The target was the von Hippel-Lindau disease tumour suppressor beta domain-containing protein from Euteleostomi.

Target sequence, possibly a single domain: MPQDGEPGPTLPLVRSLNSRIPVSAVFCNCTARVVRPLWVDFNGEPRPYHDLQPGTGRKMCTFVGHPWLFRDAETNDPMKVNSKDLFLPTPAASGNPTMAKITLPVYTLKDRALQ

Starting nanobody sequence, numbered sequentially rather than by an antibody scheme: EVQLQASGGGFVQPGGSLRLSCAASGATFDNYTMGWFRQAPGKEREFVSAIMSDPGDYHYYADSVKGRFTISRDNSKNTVYLQMNSLRAEDTATYYCAWRGGFADLRDADYWGQGTQVTVSS

Here is the predicted structure of the unmutated complex.
Amino acid sequence: MPQDGEPGPTLPLVRSLNSRIPVSAVFCNCTARVVRPLWVDFNGEPRPYHDLQPGTGRKMCTFVGHPWLFRDAETNDPMKVNSKDLFLPTPAASGNPTMAKITLPVYTLKDRALQ
Amino acid sequence: EVQLQASGGGFVQPGGSLRLSCAASGATFDNYTMGWFRQAPGKEREFVSAIMSDPGDYHYYADSVKGRFTISRDNSKNTVYLQMNSLRAEDTATYYCAWRGGFADLRDADYWGQGTQVTVSS
């Protein structure tokens, strides 16, 4: 439901933009968990994509300005991608796919206290 | 290369129904957007409906067909369907299947089918 040239009443800061710059990516699940990719759509709503089994990769087509995030499919716990909370696609040099490496977060003592 | 095979067109009286299908093959990316455009003689091609390959089948319609047309897809066959109900004379057109890699606006589709004719007439 992209809206041409007219945003909704209030648009979230994190959302997909109407970019025409394609990015070939590989989502690589580098965890022992089943991982759920989520595409943040044009309205800022996270939309789940198909689960990634541990140790597997998936070739994806995405775009500059299209954020993705990743969660544990069972617990809904957030995951890191390239050591960050969001995957923001950019084209890789030499035409190679951009790697989105999904890993478990590193907990601090403060983070453990909030669980 | 993605190849699109569209079918299901035909002749129908006003108020009737038809179901179009479009099968895609040859894609190298897992995720895509597919949908339908139509073109009547002497008119510009116009958007009808689109569906994304996410598990929730995110989809949307042109205002002129909302409530009458339903788009759907079969995950196992890379096939999309357009169920067209309550057909009107103004729905007469050649219907084209379109495919684009990724979750994006279908106006910049990468591949197009050959088209299937829908004629609504008394």

All structures and outcomes below were computed rather than measured, and remain plausible but untested predictions.

The first design carried G101W in the binder's CDR3 and underperformed the starting nanobody in silico by a wide margin. Gly101 had only grazed target Cys61 and Phe63, and with tryptophan there the complex could not be modelled with confidence. The loop may have lacked room for an indole ring, or needed a backbone shape that glycine adopts easily. The starting nanobody remained the incumbent.

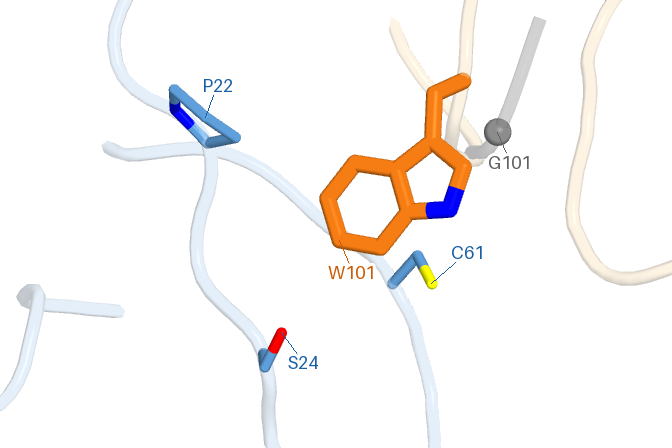
G101W, with the old side chain in gray, the new one in orange, and target Pro22, Ser24 and Cys61 in blue. Here and below, any dashes link polar atoms that lie close in one sampled model; the text follows the consensus of the predictions, so the two can differ.

Y58V, in CDR2, was expected to hurt considerably. The binder's Tyr58 had rested against target Arg47, whereas the valine design had no reliable placement on the target. Valine is shorter and has no polar group, but the contacts did not reveal which difference mattered.

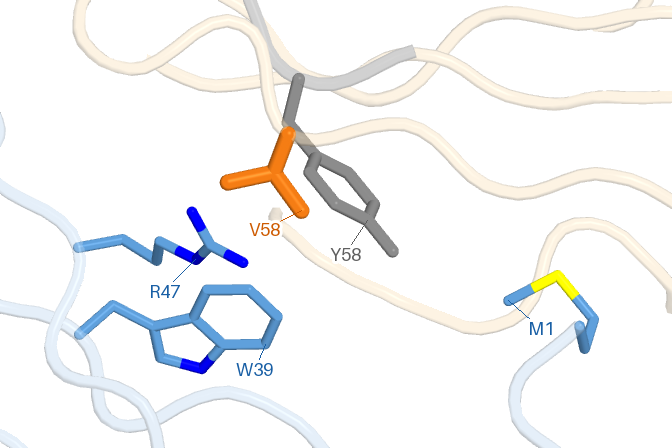
Y58V, shown with target Met1, Trp39 and Arg47.

With S53W, also in CDR2, the nanobody strongly underperformed in silico. Ser53 had made marginal contact with target Tyr49 and His50, and no dependable complex emerged after the substitution. Such light contact did not necessarily mean free space, and tryptophan may have been too large for this part of the loop.

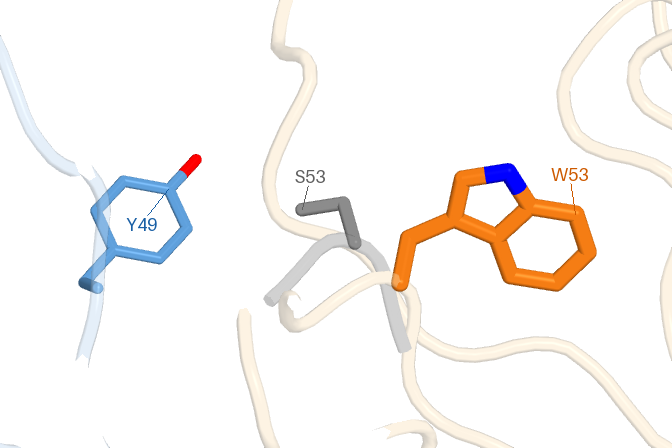
S53W, shown with target Tyr49.

The CDR3 substitution F103M was expected to hurt badly. The binder's Phe103 had nestled against an aromatic patch formed by target Trp39, Tyr49 and Trp68, while methionine left the binding mode uncertain. Methionine is also hydrophobic, so the result suggested that the patch favored the broad, rigid face of a ring over a flexible chain.

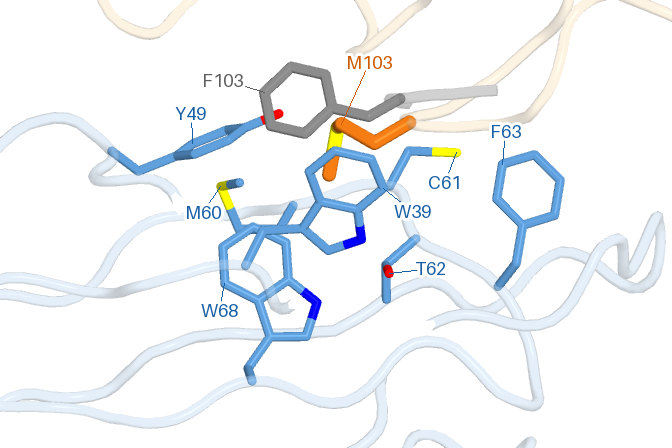
F103M, with target residues including Trp39, Tyr49, Phe63 and Trp68.

In CDR1, D30W produced a design that greatly underperformed the incumbent in silico. Asp30 had lain against target Tyr49 and Arg58, hydrogen bonding to the tyrosine through both backbone and side chain and forming a salt bridge with the arginine. The tryptophan design could not be placed reliably. Loss of the carboxylate, added bulk or both could have been responsible.

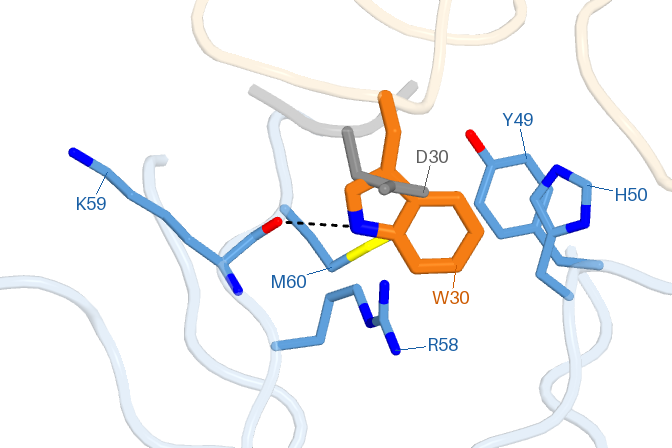
D30W, with target Tyr49, His50, Arg58, Lys59 and Met60.

F103G removed the side chain from this CDR3 position and was expected to hurt severely. No ring remained to meet target Trp39, Tyr49 and Trp68, and no convincing complex was predicted. Glycine may also have loosened the loop, but together with the methionine result this pointed to Phe103 as an aromatic anchor for the binder.

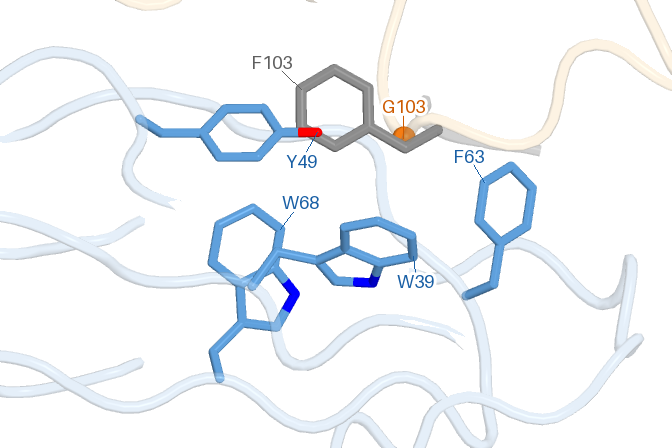
F103G, with target Trp39, Tyr49, Phe63 and Trp68.

The design bearing P55F in CDR2 underperformed heavily in silico. Pro55 had fitted against target Pro48, Tyr49 and His50, whereas phenylalanine gave no trustworthy arrangement of the chains. Proline is compact and restricts the backbone, so its replacement probably disturbed either the shape of the loop or its close fit to the target.

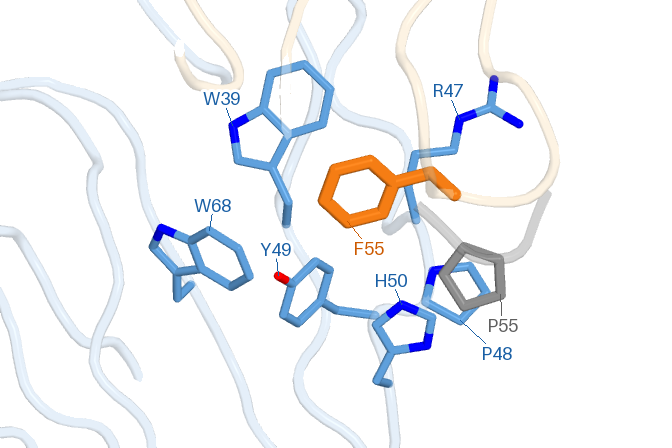
P55F, with target residues including Pro48, Tyr49 and His50.

N31I, in CDR1, was expected to hurt a great deal. The binder's Asn31 had contacted target Tyr49 and Met60 and formed a hydrogen bond to the backbone of Cys61. Isoleucine has no side-chain group able to make that bond, a plausible reason why its design found no well-defined position on the target.

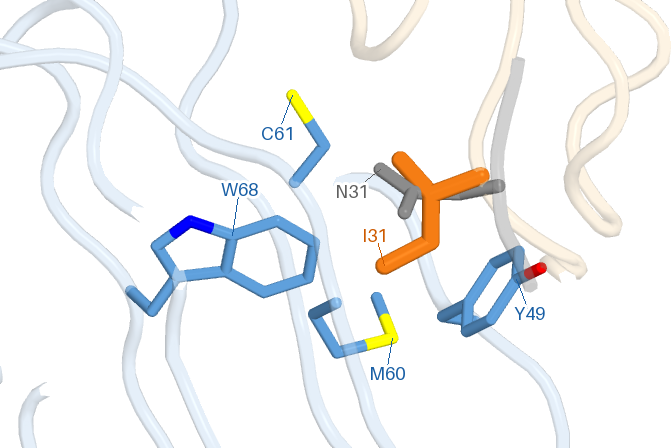
N31I, overlaid on the earlier design's pose, with target Tyr49, Met60, Cys61 and Trp68.

At the same position, N31R underperformed sharply in silico and left the docking unresolved. Arginine can donate hydrogen bonds, but its charged group sits at the end of a much longer chain. It was probably poorly placed to reproduce the short link from asparagine to the target's Cys61 backbone.

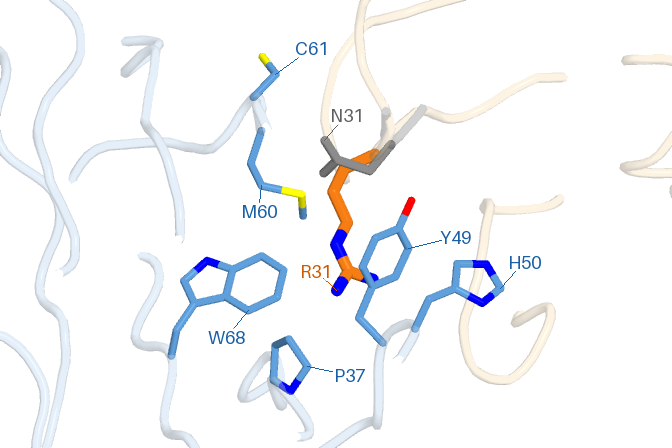
N31R, overlaid on the earlier design's pose, with target residues including Tyr49, Met60 and Cys61.

The N31L substitution was likewise expected to hurt greatly, and it yielded no credible complex. Leucine resembles asparagine in size and branching but lacks the amide, which made this an informative comparison. Taken together, the substitutions at binder position 31 suggested a need for a short, polar side chain able to bond to the target backbone.

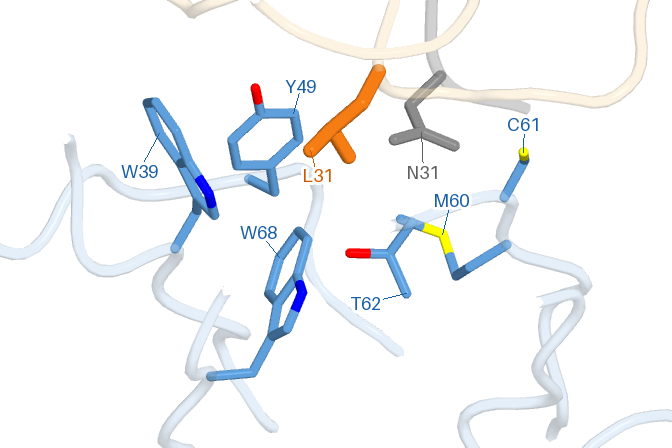
N31L, with target residues including Tyr49, Met60 and Cys61.

F29W, in CDR1, gave a design that outperformed the incumbent in silico. Phe29 had lain against target Lys59, Met60 and Cys61, and Trp29 kept those contacts while also reaching Ser24. The larger ring system apparently covered more of the target's strand surface while preserving aromatic packing. This design became the incumbent, and Trp29 was carried forward.

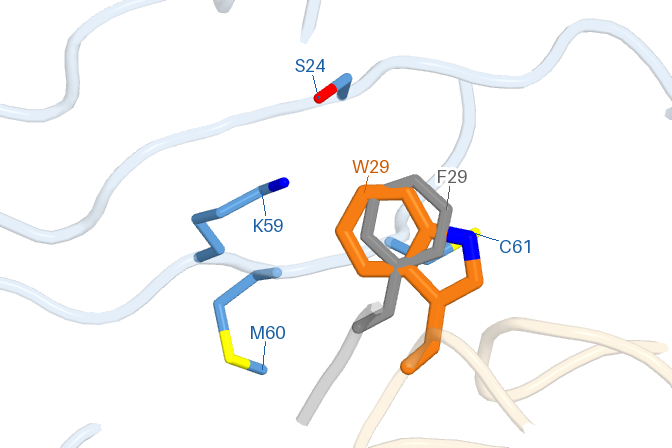
F29W, with target Ser24, Lys59, Met60 and Cys61.

On that background, P55Y in CDR2 was expected to hurt substantially. In the incumbent, Pro55 sat against target Tyr49 and His50, but the tyrosine design could not be docked with any certainty. Tyrosine thus behaved like phenylalanine, reinforcing the inference that this position suited a compact, constrained residue better than an aromatic one.

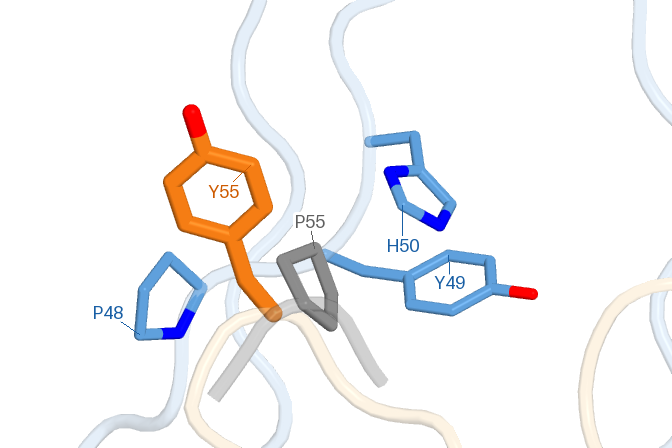
P55Y, with target Pro48, Tyr49 and His50.

The design with D30F in CDR1 fell far short of the incumbent in silico. By this stage Asp30 only brushed target Tyr49 and no longer showed its salt bridge, yet phenylalanine still left the complex poorly defined. Lost contacts therefore did not explain the result. Both aromatic substitutions at this position may instead have disturbed the loop that presents binder residues 29 and 31.

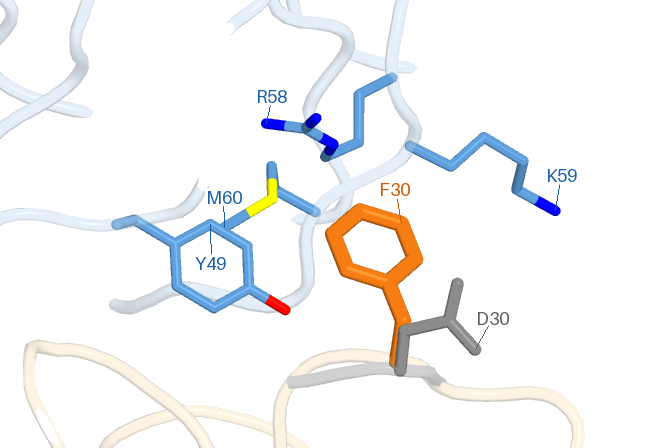
D30F, overlaid on the earlier design's pose, with target Tyr49, Arg58, Lys59 and Met60.

Y58T, in CDR2, was expected to help. Thr58 rested against target Arg47 as tyrosine had, so the contacts alone did not account for the gain. Threonine is close to valine in shape but, like tyrosine, carries a hydroxyl, which may suit the polar surroundings of an arginine. However, Y58V had been tried before Trp29 was present, so the comparison did not isolate that group. The design containing Trp29 and Thr58 became the incumbent.

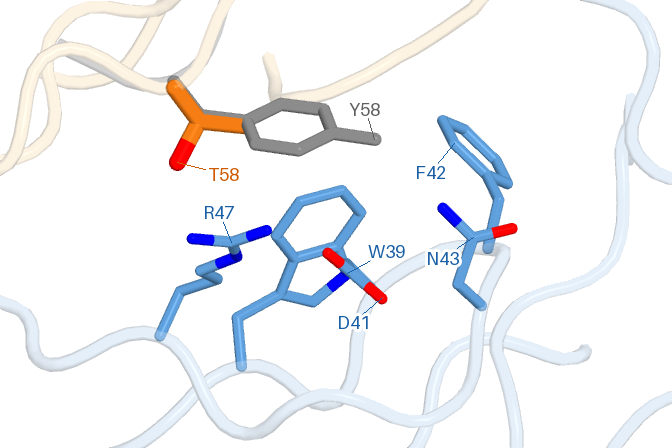
Y58T, with target Trp39, Asp41, Phe42, Asn43 and Arg47.

Adding D54F in CDR2 caused the nanobody to underperform by a large margin in silico. Asp54 had only skimmed target Arg47, Pro48 and Tyr49, whereas Phe54 pressed against these residues and Trp39 as well. More extensive contact thus accompanied a poorer design. The aspartate may have supported the loop's conformation or offered a favorable charge near target Arg47, although no salt bridge had been evident.

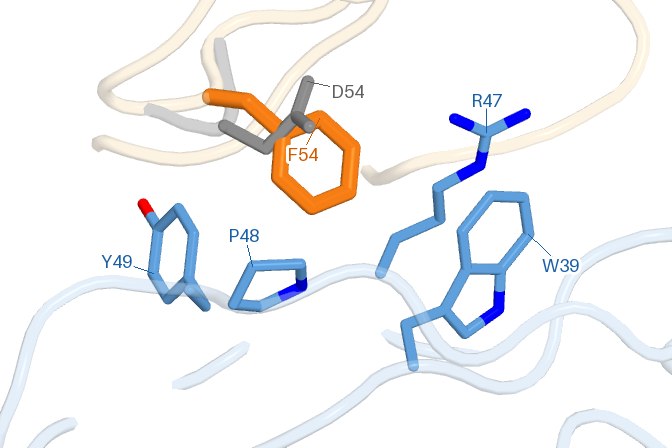
D54F, with target Trp39, Arg47, Pro48 and Tyr49.

G101H, in CDR3, was expected to hurt markedly. In place of glycine's faint contact with target Cys61 and Phe63, histidine settled against Cys61 alone, and binder Asp30 regained a backbone hydrogen bond to target Tyr49. These gains did not explain the decline. As with tryptophan, a bulky side chain here may have altered how CDR3 met the target.

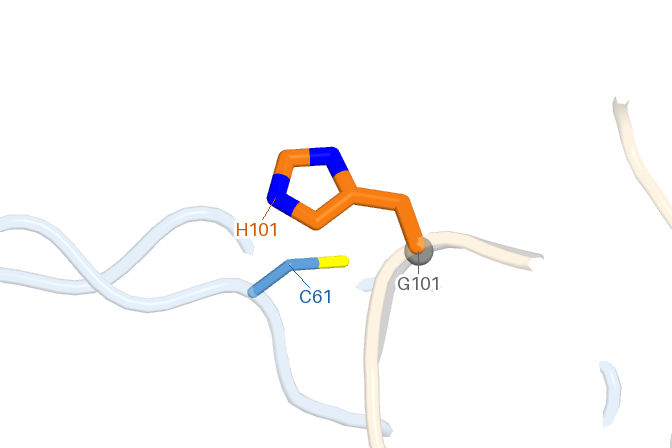
G101H, shown with target Cys61.

The CDR2 substitution S53Y led to severe underperformance in silico. Serine had lightly touched target Tyr49 and His50, and the much larger tyrosine managed only a glancing contact with Tyr49. Elsewhere, binder Asn31 gained a backbone hydrogen bond to target Tyr49, and binder Pro55 met target Pro48. The ring appeared to shift its surroundings without finding a useful site of its own, consistent with the poor result for tryptophan.

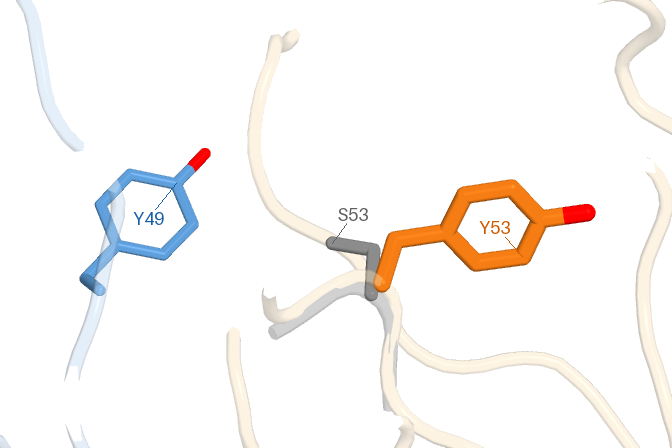
S53Y, shown with target Tyr49.

W29G, in CDR1, was expected to hurt considerably. Trp29 had spanned target Ser24, Lys59, Met60 and Cys61, while glycine kept no persistent contact with the target. A recovered backbone hydrogen bond from binder Asp30 to target Tyr49 did not compensate. The order of tryptophan over phenylalanine, together with the steep loss for glycine, suggested that broad side-chain coverage mattered here.

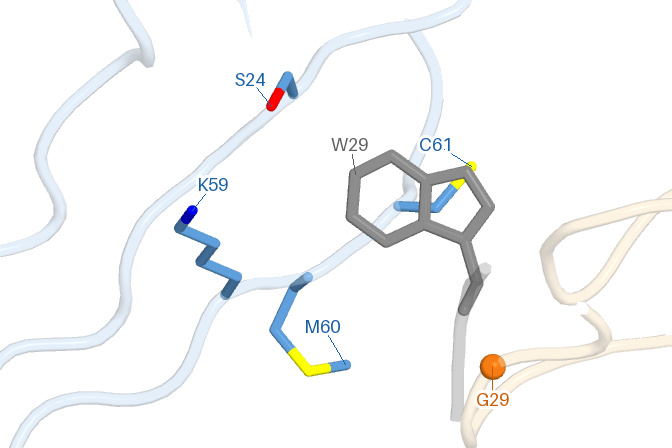
W29G, with target Ser24, Lys59, Met60 and Cys61.

With G102R in CDR3, the design greatly underperformed the incumbent in silico. Gly102 had been in slight contact with target Cys61 and Phe63, and arginine left the nanobody without a reliable bound position. A long, charged side chain may have crowded this largely nonpolar spot or displaced the binder's neighboring Phe103.

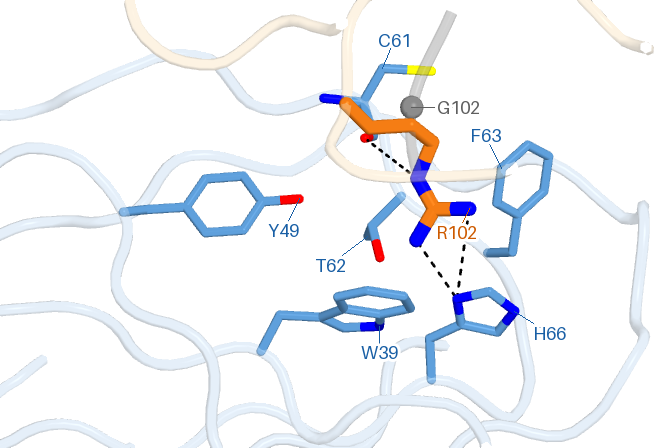
G102R, with target residues including Cys61, Thr62, Phe63 and His66.

The best design overall combined F29W and Y58T. It far outperformed the starting nanobody in silico, and its interface was predicted with confidence.

Final nanobody sequence: EVQLQASGGGFVQPGGSLRLSCAASGATWDNYTMGWFRQAPGKEREFVSAIMSDPGDTHYYADSVKGRFTISRDNSKNTVYLQMNSLRAEDTATYYCAWRGGFADLRDADYWGQGTQVTVSS

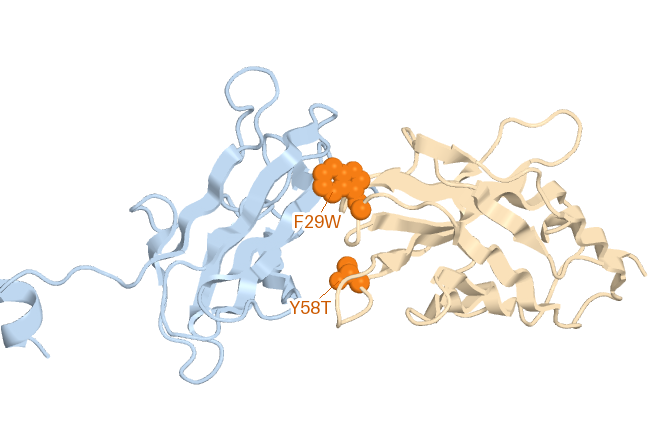
The whole final complex, with the target in pale blue, the binder in pale orange and the substituted side chains Trp29 and Thr58 as orange spheres.

For this target, the predictions favored a binder with aromatic anchors and a precisely placed polar contact. Position 29 was best served by a broad ring across target Ser24, Lys59, Met60 and Cys61, and position 103 by phenylalanine against target Trp39, Tyr49 and Trp68. Position 31 favored the short amide of asparagine, bonded to the backbone of target Cys61. In CDR2, the preferred residues were a compact proline at 55, beside target Tyr49 and His50, and a small, hydroxyl-bearing threonine at 58, beside target Arg47.

The remaining modelled contacts were not probed by substitution. Binder Met52 met target Trp39, binder Tyr60 met target Met1, binder Arg100 and Ala104 lay against target Phe63, and binder Asp108 formed a salt bridge with target Arg20.

The predictions disfavored removing either aromatic anchor, replacing binder Asn31 with hydrophobic or long charged residues, and placing valine at 58, at least in the starting background. They also disfavored aromatic residues at binder positions 30, 53, 54 and 55, and large side chains in place of Gly101 or Gly102. Added bulk was expected to help only where it extended an existing aromatic contact, while the small loop residues that scarcely reached the target fared better unchanged.